Client: The target is an FBD domain-containing protein from Coriobacteriia: MALLERSESYGELQRVVDYLYKNARIVERLDVILAAETFDICADLREIVDLLPPGAYTRVALCVQLNSSIAGHGWGYTYGTVE

The starting nanobody, numbered sequentially like the target, is: EVQLVESGGGLVQPGGSLRLSCAASGFTFDDYDTIHWVRRAPGKGEELVARIKLKDGSTYYADSVKGRFTISADISKNTAYLQMNSLRVEDTAVYYCARINPPPGDLDYGDGRTHWGQGTLVTVSS

Consultant: Every structure and change in binding discussed here is predicted rather than measured.

Client: The first candidate is T34->V in the binder's CDR1, where threonine just grazes target T38. Is that good or bad for binding?

Consultant: Neither, by prediction. Valine rests more fully against target T38, but its shape is much like threonine's, which may be why little changes. The starting design stays.

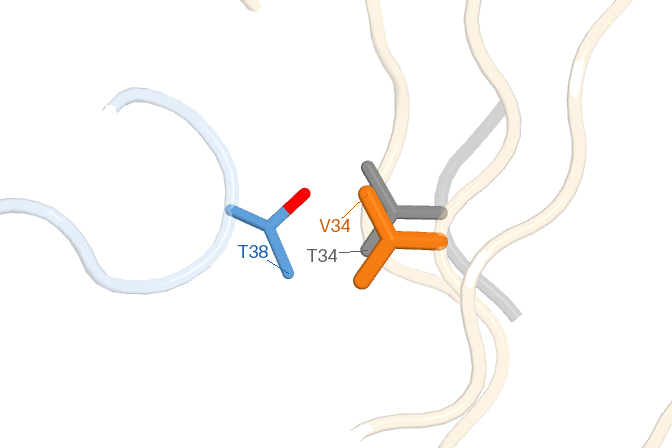
T34->V beside target T38, with the old side chain gray, the new one orange and the target's residues blue. In every panel, a dashed line is a polar contact in that particular model; the text follows the consensus of the predictions, so the two can differ.

Client: Binder L107, in CDR3, has no lasting contact with the target. Would L107->N make binding worse or better?

Consultant: Neither is expected. Asparagine also finds no steady partner, so the position seems tolerant. Hydrogen bonds appear from the binder's R113 backbone to target Y19 and from binder W116 to target D31, but the mutation is not kept.

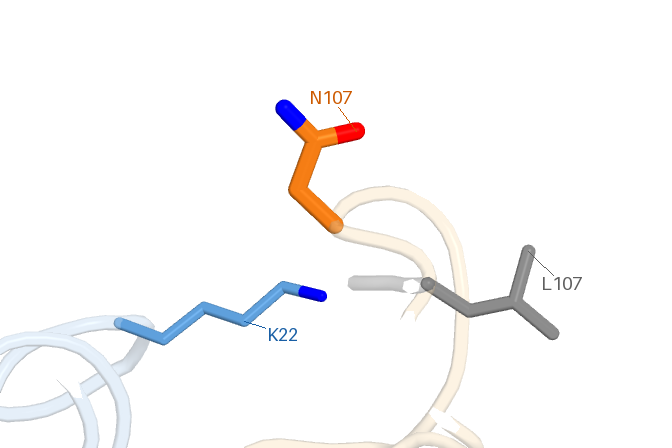
L107->N near target K22, with the old binder laid onto the new pose.

Client: Binder T114, in CDR3, lies against target L34. How would you summarise the consequence of T114->I?

Consultant: Greatly enhanced predicted binding. Isoleucine packs against target D31, which also accepts a hydrogen bond from binder W116. Binder I100 shifts from target L34 to A35, and binder H36 reaches target E37. The larger, nonpolar side chain probably fills the space along this helix better. This becomes the best design so far.

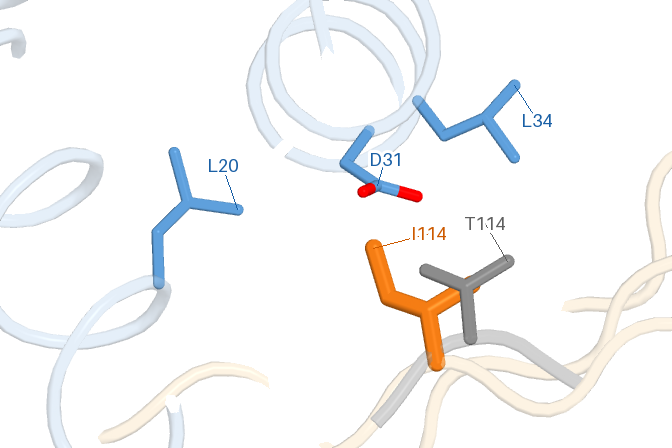
T114->I with target L20, D31 and L34.

Client: Next come K53->S in CDR2 with Y109->P and R113->N in CDR3. Binder K53 touches target T38, hydrogen-bonds to its backbone and forms a salt bridge with target D40. Binder Y109 now only brushes target K22, and binder R113 leans on target N23. What is the net effect?

Consultant: A net gain in predicted binding. Binder N113 hydrogen-bonds to target N23 and, through its backbone, to target Y19, which also gains a bond from binder D111. Binder P109 skims target Y19 and K22, while S53 has no stable partner. Both salt bridges to target D40 go, as does binder Y60's contact with target E37. A better-seated CDR3 may outweigh those losses, though no single mutation can take the credit. All three join the best design so far.

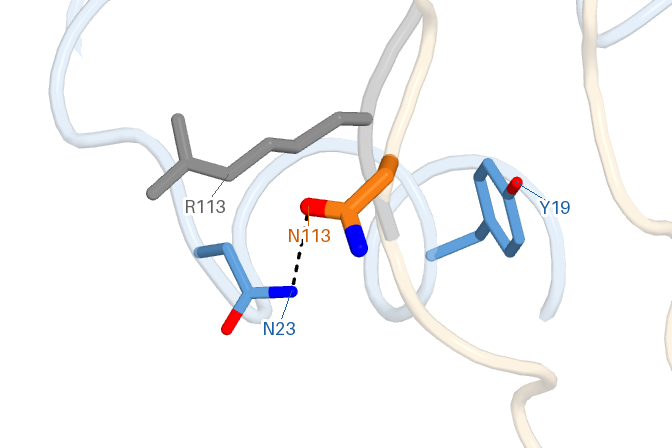
R113->N with target Y19 and N23.

Client: Binder P103, in CDR3, sits against target F39. Is P103->L good or bad for binding?

Consultant: Bad, in the prediction. Leucine does not hold on to the target, and binder G110 and D111 lose their hydrogen bonds to target K22, Y19 and N23. Proline's ring may be shaping the loop that positions them, so it stays.

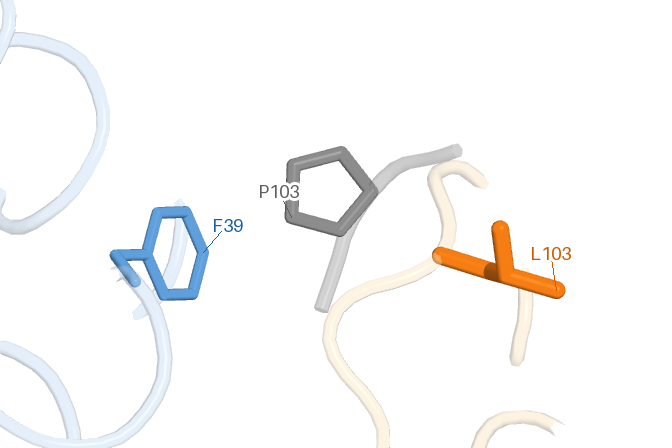
P103->L beside target F39.

Client: Binder I114 rests on target D31. Hypothetically, would I114->V make binding worse or better?

Consultant: Far worse, as computed, with no reliable placement of the binder from which to read contacts. Valine is just one carbon smaller, which suggests that isoleucine's reach matters as well as its nonpolar character. Isoleucine is retained.

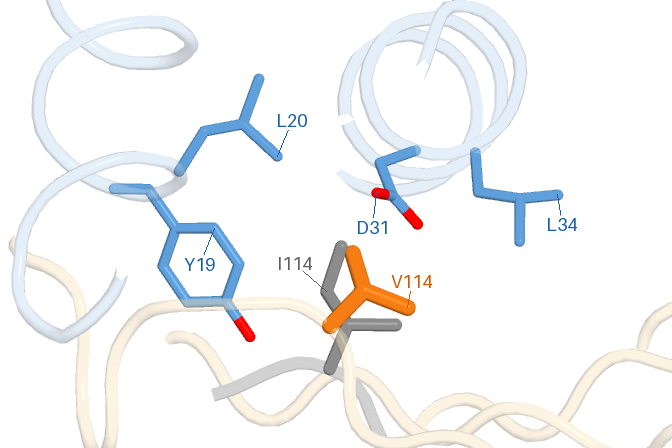
I114->V with target Y19, L20, D31 and L34.

Client: Suppose I114->V comes with T34->V and N113->R. Binder I114 contacts target D31, binder T34 now rests on target T38, and binder N113 bonds to target Y19 and N23. What is the consequence?

Consultant: Reduced predicted binding, so none is kept. The valines preserve the contacts with target D31 and T38, and arginine keeps the backbone bond to target Y19 but not the bond to N23. Binder G110 switches its bond from target K22 to N23, and binder D111 releases target Y19. Valine at 114 can thus be accommodated in this setting, but the loop seems to fit less well.

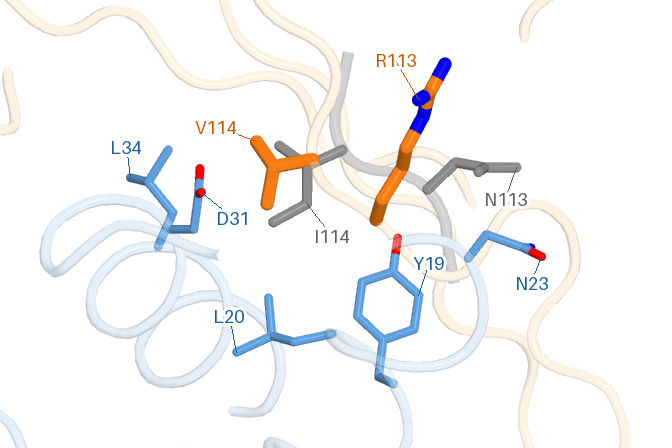
I114->V and N113->R with target Y19, L20, N23, D31 and L34.

Client: What is the net effect of N113->T alone, replacing the asparagine bonded to target Y19 and N23?

Consultant: A net loss in modelled binding. Threonine only grazes those two residues, although binder I114 adds contact with target L34. Its shorter, branched side chain probably cannot reproduce asparagine's hydrogen-bond geometry. Asparagine stays.

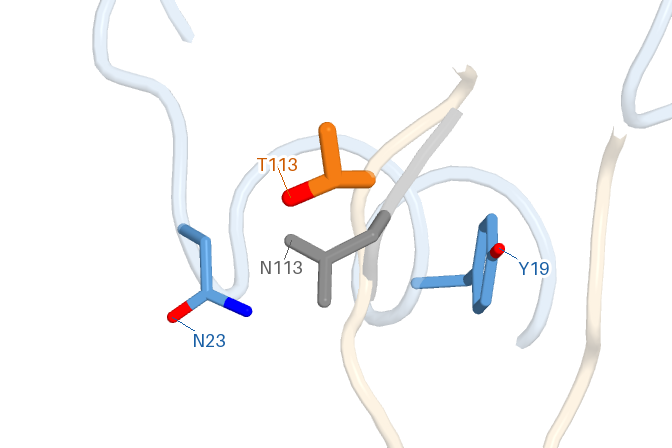
N113->T with target Y19 and N23.

Client: Another candidate combines R51->Y in CDR2 with D111->W and G112->E in CDR3. Binder R51 forms a salt bridge with target E37, binder D111 bonds to target Y19 and N23, and binder G112 lightly touches target Y19, K22 and N23. Good or bad?

Consultant: Very bad for predicted binding, and no convincing complex emerges. The set removes a charge pair and a hydrogen-bonding side chain while adding bulk close to the target. Any of these could be responsible, and all three mutations are dropped.

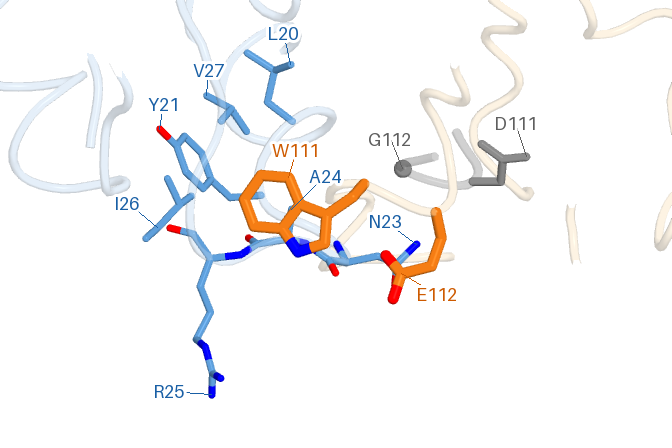
D111->W and G112->E laid onto the earlier design's pose, with target residues including L20, Y21, N23 and A24.

Client: Binder N101, in CDR3, bonds to target Y19 through its backbone. Would N101->F be worse or better?

Consultant: Much worse, by prediction. The backbone bond survives and a few contacts appear, but binder P102 comes off target T38, binder P103 off target F39, and binder G110 loses its bond to target K22. The bulky ring probably rearranges the loop, so asparagine remains.

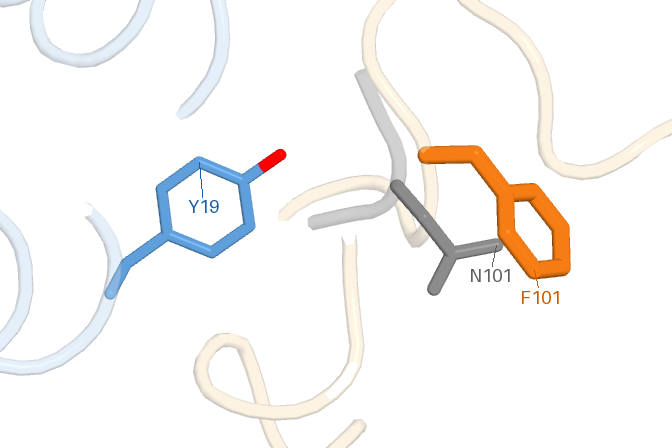
N101->F beside target Y19.

Client: Back at binder P103, which lies on target F39, how would you sum up P103->M?

Consultant: Reduced binding is expected. Methionine makes no lasting contact, and the bonds from binder G110 to target K22 and binder D111 to target Y19 disappear again. As with leucine, a flexible hydrophobic chain seems no substitute for proline's constraint. Proline stays.

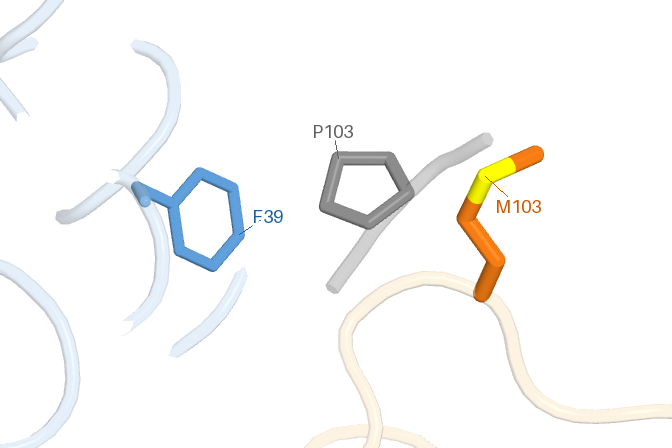
P103->M beside target F39.

Client: Binder A98, at the base of CDR3, only just reaches target L34. What is the net effect of A98->M?

Consultant: A large predicted loss, leaving no trustworthy bound arrangement. A light contact need not mean spare room, and methionine may simply be too long for this spot. Alanine is kept.

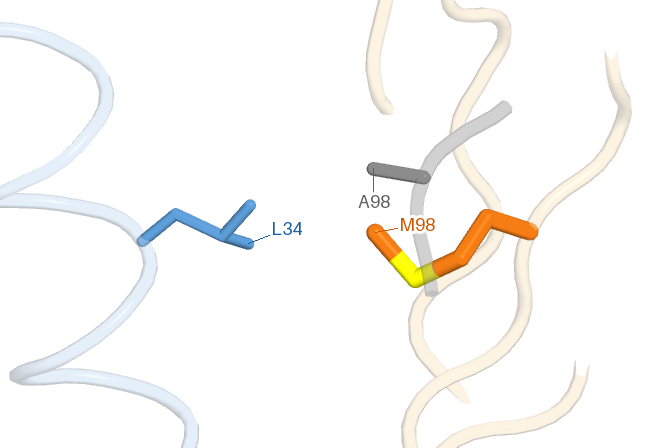
A98->M beside target L34.

Client: Binder G112 skims target Y19, K22 and N23. Is G112->L good or bad for binding?

Consultant: Very bad, as modelled, and the binder's position becomes uncertain. Glycine can approach closely and adopt backbone angles that other residues resist, and either property might matter here. It stays.

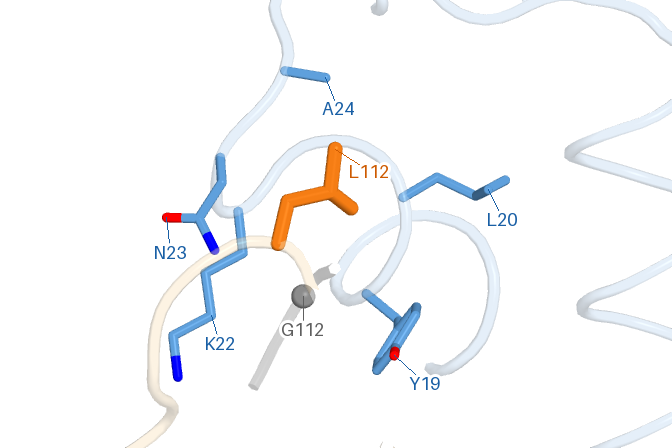
G112->L laid onto the earlier design's pose, with target Y19, L20, K22, N23 and A24.

Client: Would N113->L, at the binder residue bonded to target Y19 and N23, make binding worse or better?

Consultant: Far worse in the prediction, with no dependable complex. Leucine is roughly asparagine's size, but its side chain cannot hydrogen-bond, so polarity is probably what this position needs. The mutation is discarded.

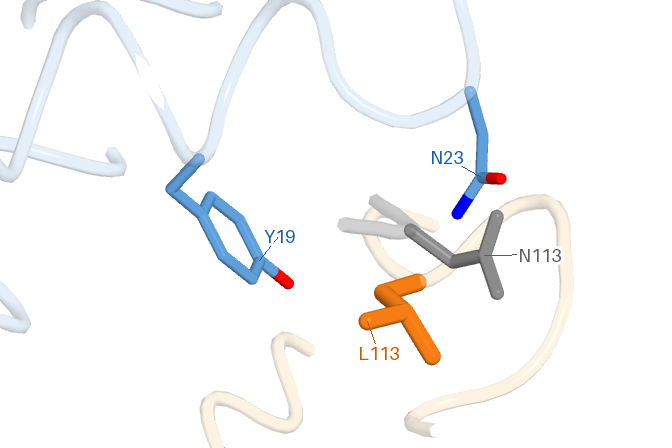
N113->L with target Y19 and N23.

Client: And the consequence of G112->I, replacing the glycine that brushes target Y19, K22 and N23?

Consultant: Sharply reduced predicted binding, without a settled docking position. Isoleucine branches right beside the backbone and probably crowds or strains the loop. The best design so far keeps glycine.

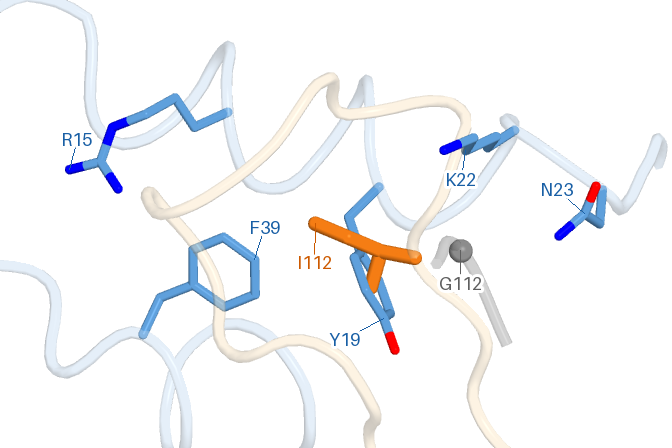
G112->I laid onto the earlier design's pose, with target R15, Y19, K22, N23 and F39.

Client: Consider N101->Y, P102->M and P109->L together in CDR3. Binder N101 has its backbone bond to target Y19, binder P102 rests on target T38 and F39, and binder P109 grazes target Y19 and K22. What is the net effect?

Consultant: A net loss in computed binding. Tyrosine keeps the backbone bond, methionine contacts target Y19, T38 and F39, and leucine settles against target K22. Yet binder P103 leaves target F39, and binder G110 and D111 lose their bonds to target K22 and Y19. The added packing may come at the expense of the loop's overall fit. None is carried forward.

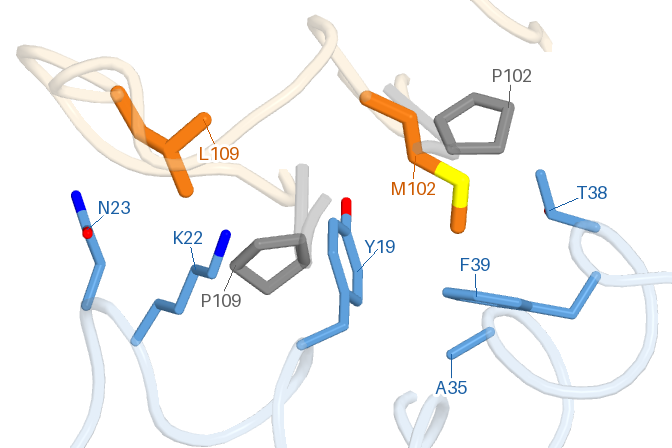
P102->M and P109->L with target Y19, K22, N23, A35, T38 and F39.

Client: Is P102->G good or bad, replacing the binder proline that lies on target T38 and F39?

Consultant: Good, by prediction. Glycine itself hardly touches them, and binder P103 leaves target F39, but binder I100 now packs there. Binder G105 forms a backbone-to-backbone hydrogen bond with target T38, and binder R51 bonds to the backbone of target E37. Added flexibility plausibly lets the loop settle around the end of the helix. This is now the best design so far.

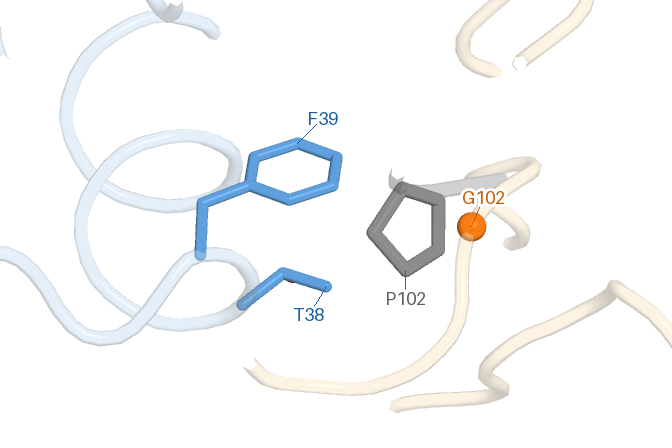
P102->G with target T38 and F39.

Client: In this design binder T34 sits against target T38. Would T34->V be worse or better here?

Consultant: Neither better nor worse, as predicted. Valine keeps that contact, and binder R51 packs against target E37. The three contacts gained with P102->G vanish without an evident cost, so the contacts alone do not explain these outcomes. Threonine stays.

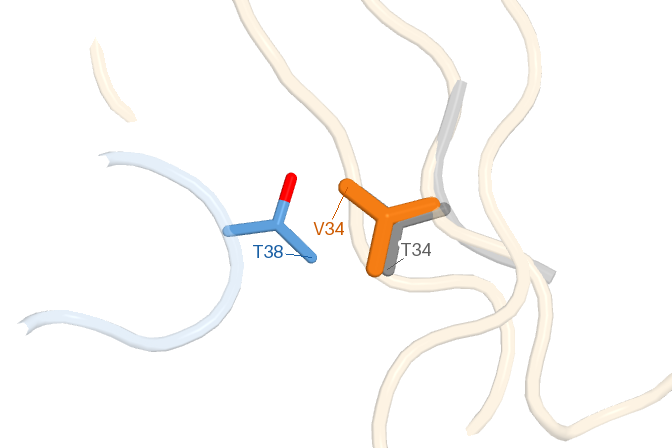
T34->V beside target T38.

Client: With glycine at binder position 102, binder G112 still lightly touches target Y19, K22 and N23. How would you summarise G112->L now?

Consultant: Greatly reduced predicted binding, again with no credible placement on the target. Freedom elsewhere in the loop apparently does not make room for leucine, and the mutation is dropped.

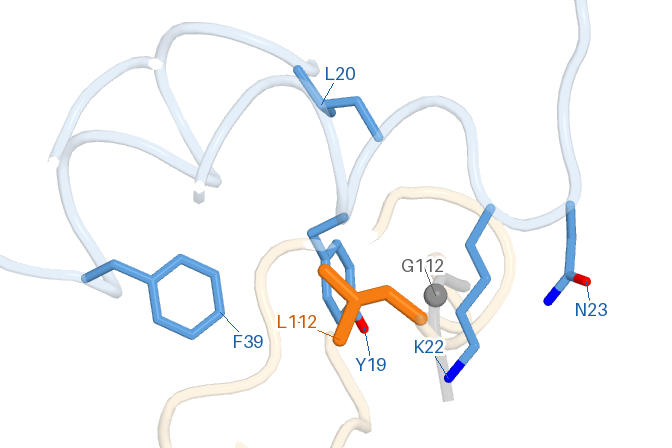
G112->L laid onto the earlier design's pose, with target Y19, L20, K22, N23 and F39.

Client: Which design comes out best overall?

Consultant: The one carrying K53->S, P102->G, Y109->P, R113->N and T114->I. It is predicted to bind far better than the start, with moderate confidence in the modelled interface. Its sequence is: EVQLVESGGGLVQPGGSLRLSCAASGFTFDDYDTIHWVRRAPGKGEELVARISLKDGSTYYADSVKGRFTISADISKNTAYLQMNSLRVEDTAVYYCARINGPPGDLDPGDGNIHWGQGTLVTVSS

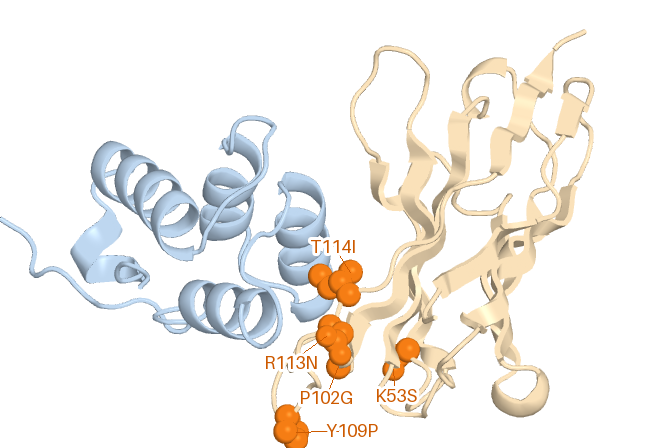
The whole final complex, with the target pale blue, the binder pale orange and the side chains that differ from the start as orange spheres.

Client: So what does this target want from a binder?

Consultant: The predictions favor nonpolar packing along the target helix from L30 to F39. Isoleucine at binder 114, against target D31, does much better than threonine or valine. Binder W116 covers target L30 and L34, binder L48 meets target I33 and E37, and binder I100 contacts target Y19, A35, T38 and F39. Binder H36 bonds to target T38 and binder R51 pairs with target E37, though none of these five is varied on its own. Salt bridges to target D40 appear dispensable.

Around target Y19, K22 and N23, they favor hydrogen bonds from binder N101, G110, D111 and N113, many made through the backbone. That goes with a polar side chain at binder 113, preferably asparagine, and with residues that seem to set the loop's shape: glycine at 102 and 112, alanine at 98 and proline at 103. Binder positions 34 and 107 tolerate the replacements tried.

What they disfavor is bulk at binder 98 or 112, an aromatic ring at 101, a flexible hydrophobic chain at 103 and leucine at 113. Within this CDR3, a larger nonpolar side chain improves predicted binding only at 114 among the positions tried.